Designing a nanobody against a bacterial UBC core domain protein

The target is a bacterial UBC core domain-containing protein, or possibly one domain of it. The site in question is a helical surface with charged and nonpolar side chains, together with the loops beside it.

Target sequence: MMKERMLKEIELLRAKYPNLQHGENYDWILIPDFPLPDGLNRKQTKLLFLIPSSYPHTAPDNFYVESGLKLSNDNPIQNYSEGAGVPLGGSWGCFSWHAEQWHPSSSTEEGDNLLSFMRSVKIRLRELG

Starting nanobody: QVQLQESGGGLVQAGGSLRLSCAASERLSSIGAMGWFRQAPGREREFLAQINLKGGLTYYAESVKDRTTISRDNAKNTVYLEMNNLNADDTGIYFCAAEPDDSDPWGDDYIYWGQGTQVTVSS

A model of the two together, with the target as the first chain:
């Protein structure tokens, strides 16, 4: 993982998610105020994902939300499980999420990157509403 | 402003395939993402597939992922949806939509929408 690349991508993410937090070694990203669609038991959530050591060659895998996320109609959330362990500690739920057709570039302005990953996370969560 | 035009709809036999096109008024490289949705009569609009146009990252709705492919042709400013093994439940209006590169993270992801193309699956 290149520190310089992570700093550039975090700057791009902060333009969209100004309260973003990250690990000292750039091994996780936390968005504390990610908006959720109607139809869930919350209006927003902490949203967490981990950065693999081989990033950008390997995409982030799975993403995590505050424990206790539920659909208002009590139906189960597909591909979601409670009790995930993450480096930050605390109580998290995990969305099973695996990137397909991940095509990174040496430039942070082209190719797949953390912004494109977040686009996919947004649409996954919007499908719940 | 991005203008989108769907084409390729029509009548399809059950068990057959569809291939829809969505032509964009701008280069695909200037658009953040594009996706396909559909709406059956009396039902809410349903997400089908999305492609990140800055790279290649794709995402498919679980209900259709095993028979659906989203793809693009940058030279034609066009994104495609292919869907196989059609059945009557696939009947509806299919919409192409686009998310600008600088979209608001708190608002709707897809701001620009085509007018839609009708797909009817007959037995």
């Amino acid at each position: 993982m290149m520190k310089e690349r992570m700093l550039k991508e975090i700057e791009l993410l902060r333009a969209k998610y100004p309260n973003l937090q990250h690990g000292e070694n750039y091994d996780w990203i936390l968005i504390p105020d990610f908006p959720l669609p109607d139809g869930l038991n919350r209006k927003q959530t902490k949203l967490l994902f981990l950065i693999p050591s081989s990033y950008p060659h390997t995409a982030p895998d799975n993403f995590y939300v505050e424990s206790g996320l539920k659909l208002s109609n009590d139906n189960p959330i597909q591909n979601y499980s409670e009790g995930a362990g993450v480096p930050l500690g605390g109580s998290w739920g995990c969305f099973s999420w695996h990137a397909e057709q991940w095509h990174p570039s040496s430039s942070t302005e082209e190719g797949d990157n953390l912004l494109s990953f977040m686009r996919s996370v947004k649409i996954r969560l919007r499908e719940l509403g | 402003q991005v203008q989108l035009q769907e084409s390729g709809g029509g009548l399809v036999q059950a068990g057959g395939s569809l291939r829809l096109s969505c032509a964009a008024s701008e280069r695909l490289s200037s658009i953040g993402a594009m996706g396909w949705f559909r709406q059956a009569p009396g039902r809410e609009r349903e997400f089908l597939a999305q492609i990140n146009l800055k790279g290649g990252l794709t995402y498919y709705a679980e209900s259709v992922k095993d028979r659906t492919t989203i793809s693009r042709d940058n030279a034609k400013n066009t994104v495609y949806l292919e869907m196989n093994n059609l059945n009557a439940d696939d009947t509806g209006i299919y919409f192409c939509a686009a998310e600008p590169d600088d979209s608001d993270p708190w608002g709707d992801d897809y701001i620009y929408w085509g007018q839609g193309t009708q797909v009817t699956v007959s037995s």

Every structure and outcome here is a computed prediction, and none comes from an experiment. Residues are numbered sequentially along each chain, not by an antibody scheme.

At the start, the nanobody's CDR2 lies against the target's loops around W102 and D112, while its CDR3 offers acidic side chains to the target's R119, K122 and R126. Each candidate mutates the incumbent, the best nanobody so far, and is compared with it.

What happens with L57I/E99W? The candidate ranks far worse. In the incumbent, CDR2's L57 rests against target A99, W102 and S116, and CDR3's E99 pairs with target R119 and K122. The mutant cannot be placed reliably on the target. Isoleucine's branching near the backbone or tryptophan's bulk may fit poorly, but their effects cannot be separated.

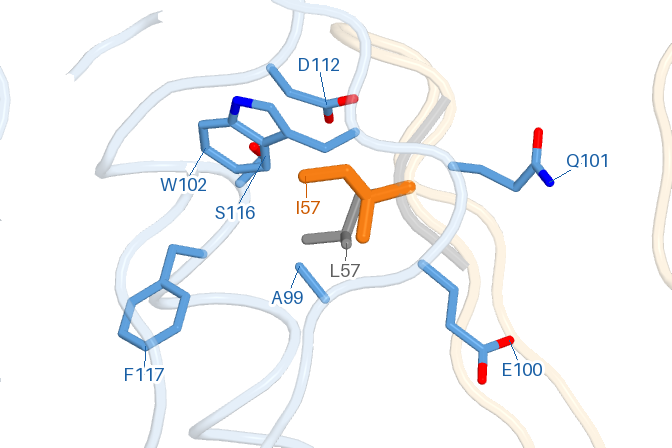
L57I is laid onto the earlier pose, with the old side chain gray, the new one orange, and target residues including A99, W102 and S116 blue. Dashes in these pictures mark polar contacts in a single prediction; a bond that most other predictions lack is treated as absent in the text.

How does D101E in CDR3 fare? It is computed to be unfavorable. The binder's D101 holds target R119 through a salt bridge and a backbone hydrogen bond, whereas glutamate makes no lasting contact. The charge is the same, so the extra methylene probably spoils the geometry.

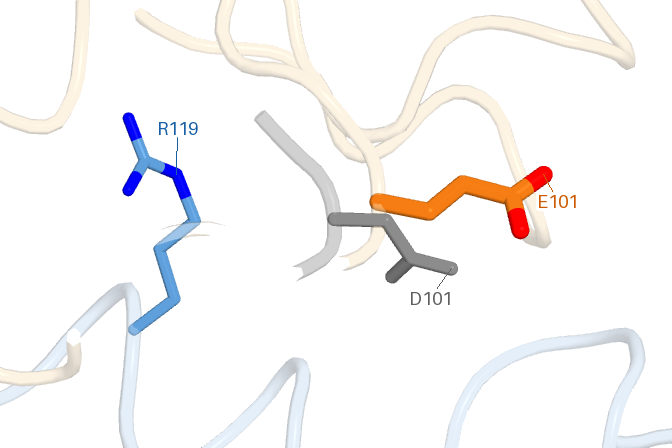
D101E is shown beside target R119.

What about D102S/G107S, also in CDR3? The pair is predicted to weaken binding. The binder's D102 only grazes target K16, while its G107 backbone hydrogen-bonds to target R126. Neither serine keeps a steady contact. Target R119 also leaves binder D101 for binder A33, Q50 and N52, suggesting a rearrangement that either mutation could cause.

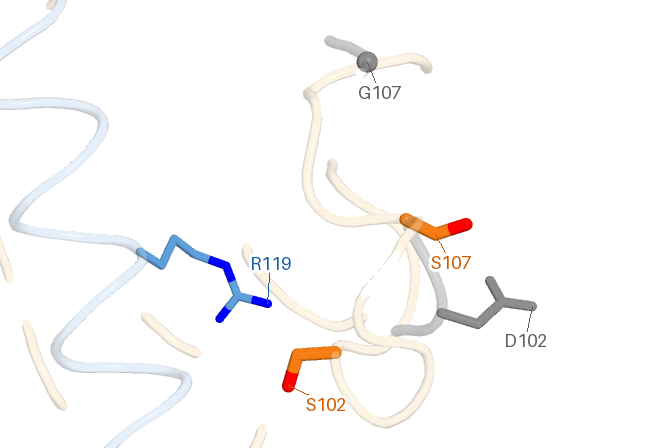
D102S/G107S is shown with target R119, the old binder overlaid on the new pose.

What does Y59N/E99L do? It ranks better and becomes the incumbent. In CDR2, Y59 lies across target W97, I123, R124 and E127 and hydrogen-bonds to the last. The smaller asparagine touches target W97 and S120. Leucine at binder position 99 gives up the salt bridges but still leans on target R119, plausibly along the arginine's nonpolar stem. Binder D101 also lets go of that arginine. With so much lost, the contacts do not readily explain the gain, and neither mutation can be credited alone.

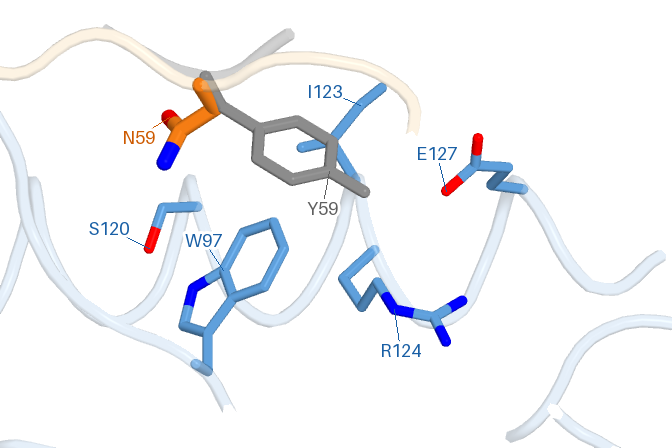
Y59N is shown among target W97, S120, I123, R124 and E127.

How does the new incumbent respond to K54S in CDR2? Predicted binding weakens sharply, and no reliable pose emerges. The binder's K54 makes a backbone-to-backbone hydrogen bond with target G111. Serine could in principle do the same, so that contact does not explain the result.

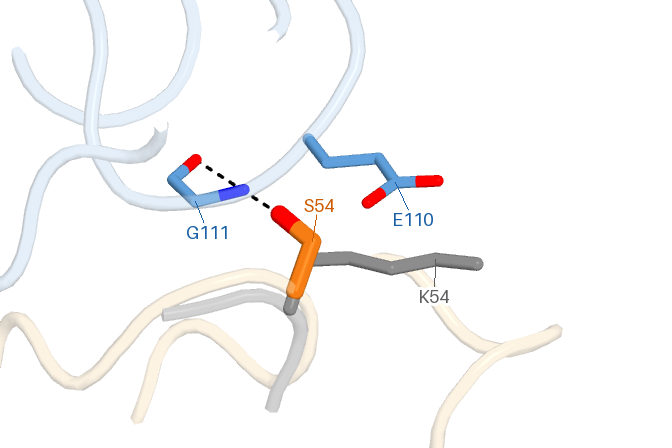
K54S is shown near target E110 and G111.

What follows from D109P in CDR3? This candidate ranks worse. The binder's aspartate forms a salt bridge with target R126, while proline finds no stable partner. Farther away, binder E62 loses its hydrogen bond to target N79. Removing the charge and constraining the loop may both contribute.

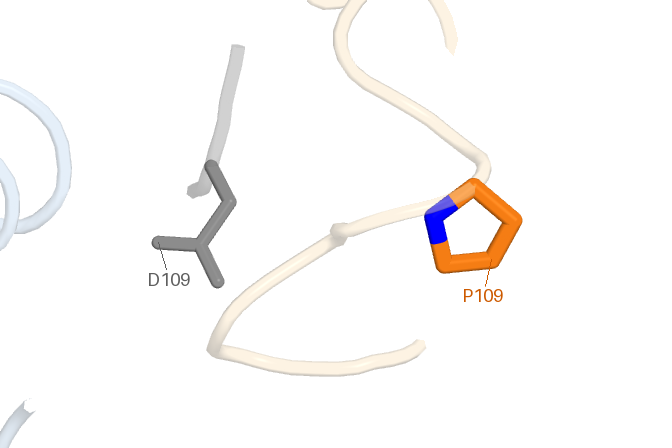
D109P is shown with the old binder overlaid on the new pose and no target residue near enough to draw.

What is the effect of L57S? It is computed to be favorable and is carried forward. Serine gives up leucine's contacts with target A99, Q101 and S116 but stays against target W102. It keeps the backbone hydrogen bond to target D112 and adds one from its hydroxyl, a good partner for a carboxylate. The pose shifts too: binder N52, K54 and G56 lose hydrogen bonds to target G111 or D112, while framework F37 meets target I123 and E127 and framework E44 bonds to target N73. A small polar residue may let the whole nanobody settle more comfortably.

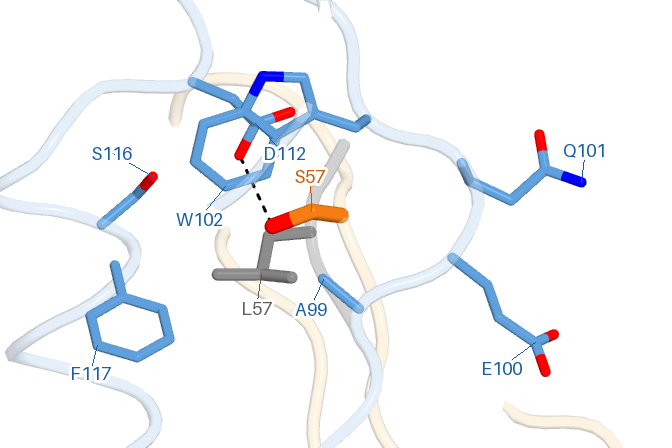
L57S is shown with nearby target residues including W102, D112 and S116.

Where does G32A in CDR1 land? It ranks far worse. The binder's glycine just brushes target R119, and alanine presses against it. Binder A33 loses its own contact with that arginine, and salt bridges to target K16 and K122 pass from binder D109 to D108. Even a methyl group may disturb the loops here.

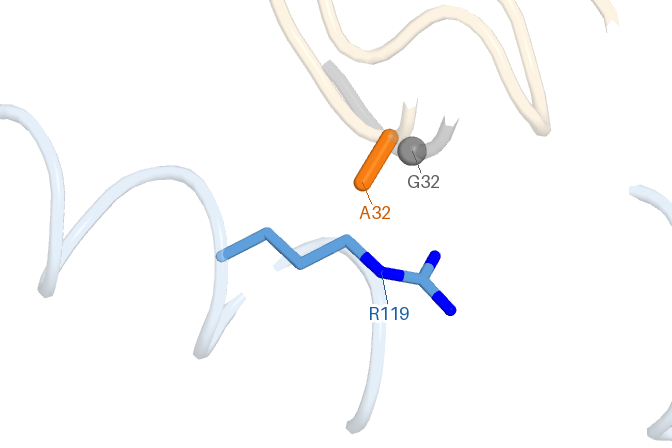
G32A is shown next to target R119.

What does K54S do now that the binder carries S57? Again it is predicted to weaken binding, though less severely. The lysine now only skims target G111 and R119, and serine hydrogen-bonds to the G111 backbone. However, binder D102 loses the salt bridges it has by now formed with target R119 and K122, and binder G107 loses its bond to target K16. These CDR3 losses may outweigh the local gain.

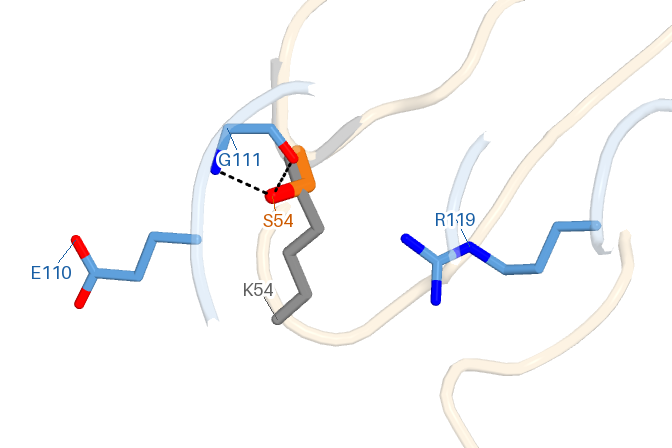
K54S is shown with target E110, G111 and R119.

How does M34E/D102S compare? The pair is computed to be strongly unfavorable. CDR1's M34 hardly reaches target I123, and glutamate there has no steady contact. This position usually points into a nanobody's core, where a charge would be costly. Meanwhile, serine replaces binder D102's salt bridges to target R119 and K122 with faint contacts. Either mutation could be responsible, and new packing by binder P105 and W106 does not rescue the pair.

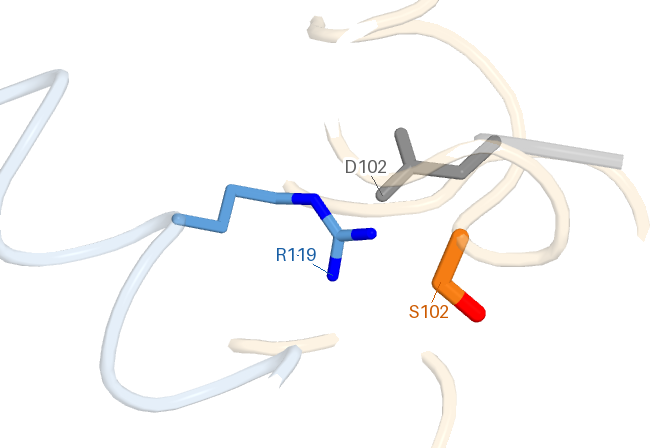
D102S is shown near target R119, the old binder overlaid on the new pose.

What comes of Y110D in CDR3? The ranking is essentially unchanged, so the incumbent stays. The binder's tyrosine makes only glancing contact with target R126, and aspartate forms no lasting one. An opposite charge nearby does not guarantee a salt bridge.

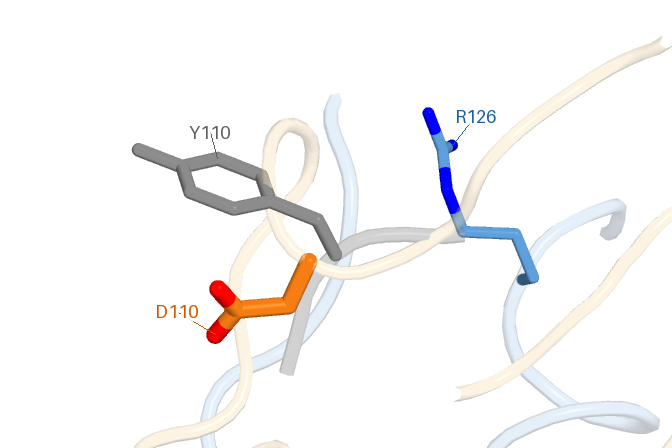
Y110D is shown beside target R126.

What happens with S57Y? It ranks far worse, and the complex has no dependable pose. The binder's serine sits against target W102 and hydrogen-bonds to target D112. Tyrosine also has a hydroxyl, but carries it on a large ring. Since serine also outranks leucine, limited room is a reasonable inference.

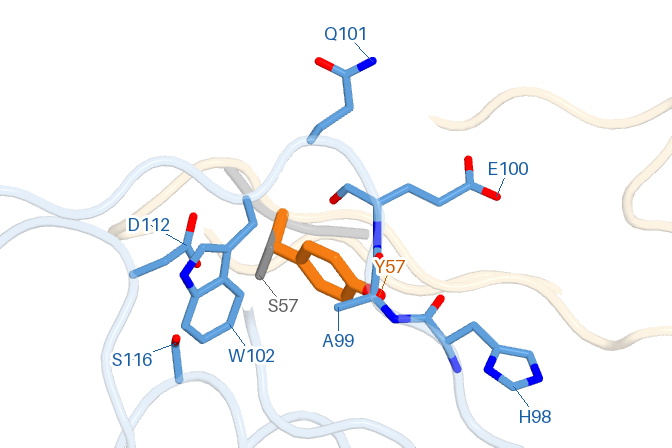
S57Y is laid onto the earlier pose, among target residues including W102, D112 and S116.

And what of the neighboring G56Y? It is predicted to strengthen binding and joins the incumbent. The binder's glycine scarcely meets target Q101 and D112. Tyrosine lies against target H103 and G111, and its backbone hydrogen-bonds to D112. Binder K54 also comes to rest on target R119. The ring appears to cover loop surface that glycine leaves open.

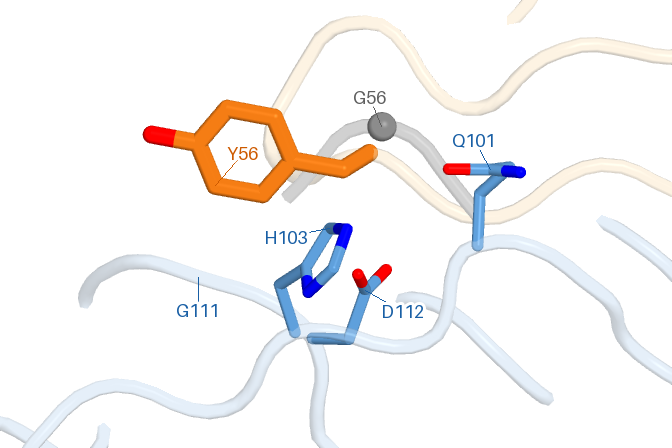
G56Y is shown with target Q101, H103, G111 and D112.

How does M34F fare? The mutation is computed to be highly unfavorable. Methionine's marginal contact with target I123 disappears, and binder D102 loses its salt bridge to target R119. As glutamate here also belongs to a poorly ranked candidate, methionine may support the binding loops from within, in a way a rigid ring cannot.

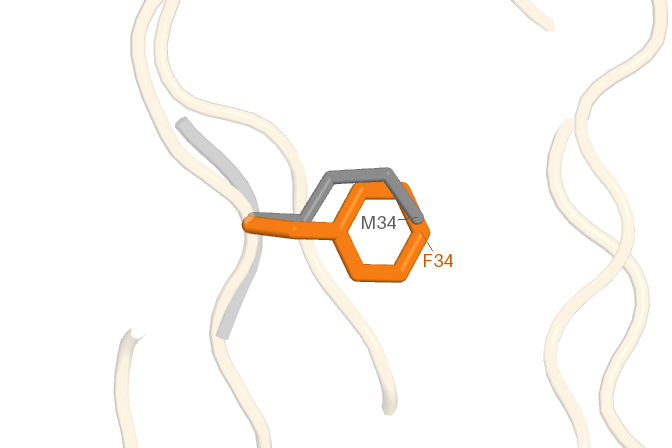
M34F is shown with the old binder overlaid on the new pose and no target residue within drawing range.

What does Q50I/N59W in CDR2 bring? The candidate ranks worse. Isoleucine keeps glutamine's packing against target S120 and I123 and adds target W97. Tryptophan trades asparagine's hydrogen bond to the target's H98 backbone for broad contact with target W97, H98, A99, W102, F117 and S120. Binder T58 gains bonds to target Q101, while framework F47 leaves target R124. The wider contact does not explain the decline, though lost polar bonding or crowding from either mutation might.

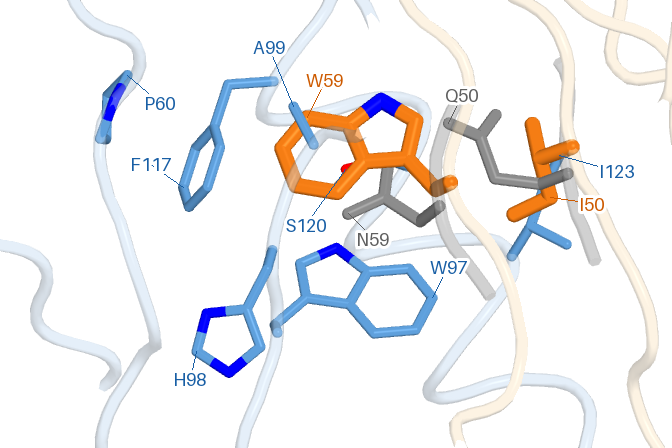
Q50I/N59W is shown with target residues including W97, H98, F117, S120 and I123.

The best design overall carries G56Y/L57S/Y59N/E99L. It ranks far better than the start, and its interface is predicted with confidence.

Final nanobody: QVQLQESGGGLVQAGGSLRLSCAASERLSSIGAMGWFRQAPGREREFLAQINLKGYSTNYAESVKDRTTISRDNAKNTVYLEMNNLNADDTGIYFCAALPDDSDPWGDDYIYWGQGTQVTVSS

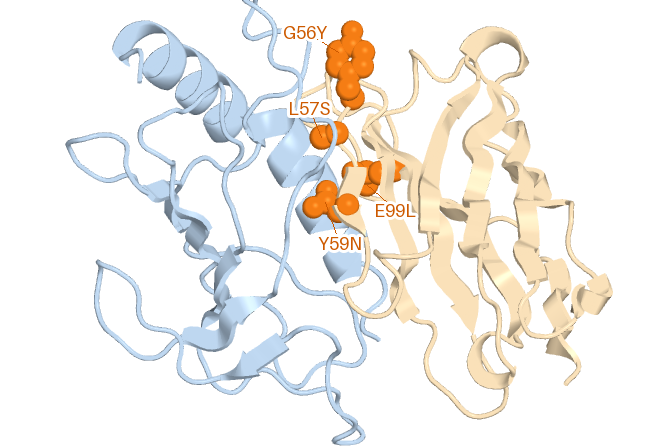
The whole final complex is shown with the target pale blue, the binder pale orange and the mutated side chains as orange spheres.

Against the target's loops, the predictions favor a CDR2 with an aromatic residue at 56 to cover target H103 and G111, and a small hydrogen-bonding residue at 57 for target D112. They prefer polar binder Q50 and N59 to the more hydrophobic pair tried, and favor N59 together with a nonpolar binder L99, which lies against target R119, K122 and I123.

The target's basic patch is best matched by acidic CDR3 residues, with D102 facing target R119 and K122, and D109 facing target K16 and K122. The framework shares the interface, placing F47 on target W97, I123 and R124, and F37, R45 and W113 around target E127. The predictions also favor keeping binder G32, M34 and K54, despite their modest direct contacts, and avoiding bulk at binder position 57 or proline at 109.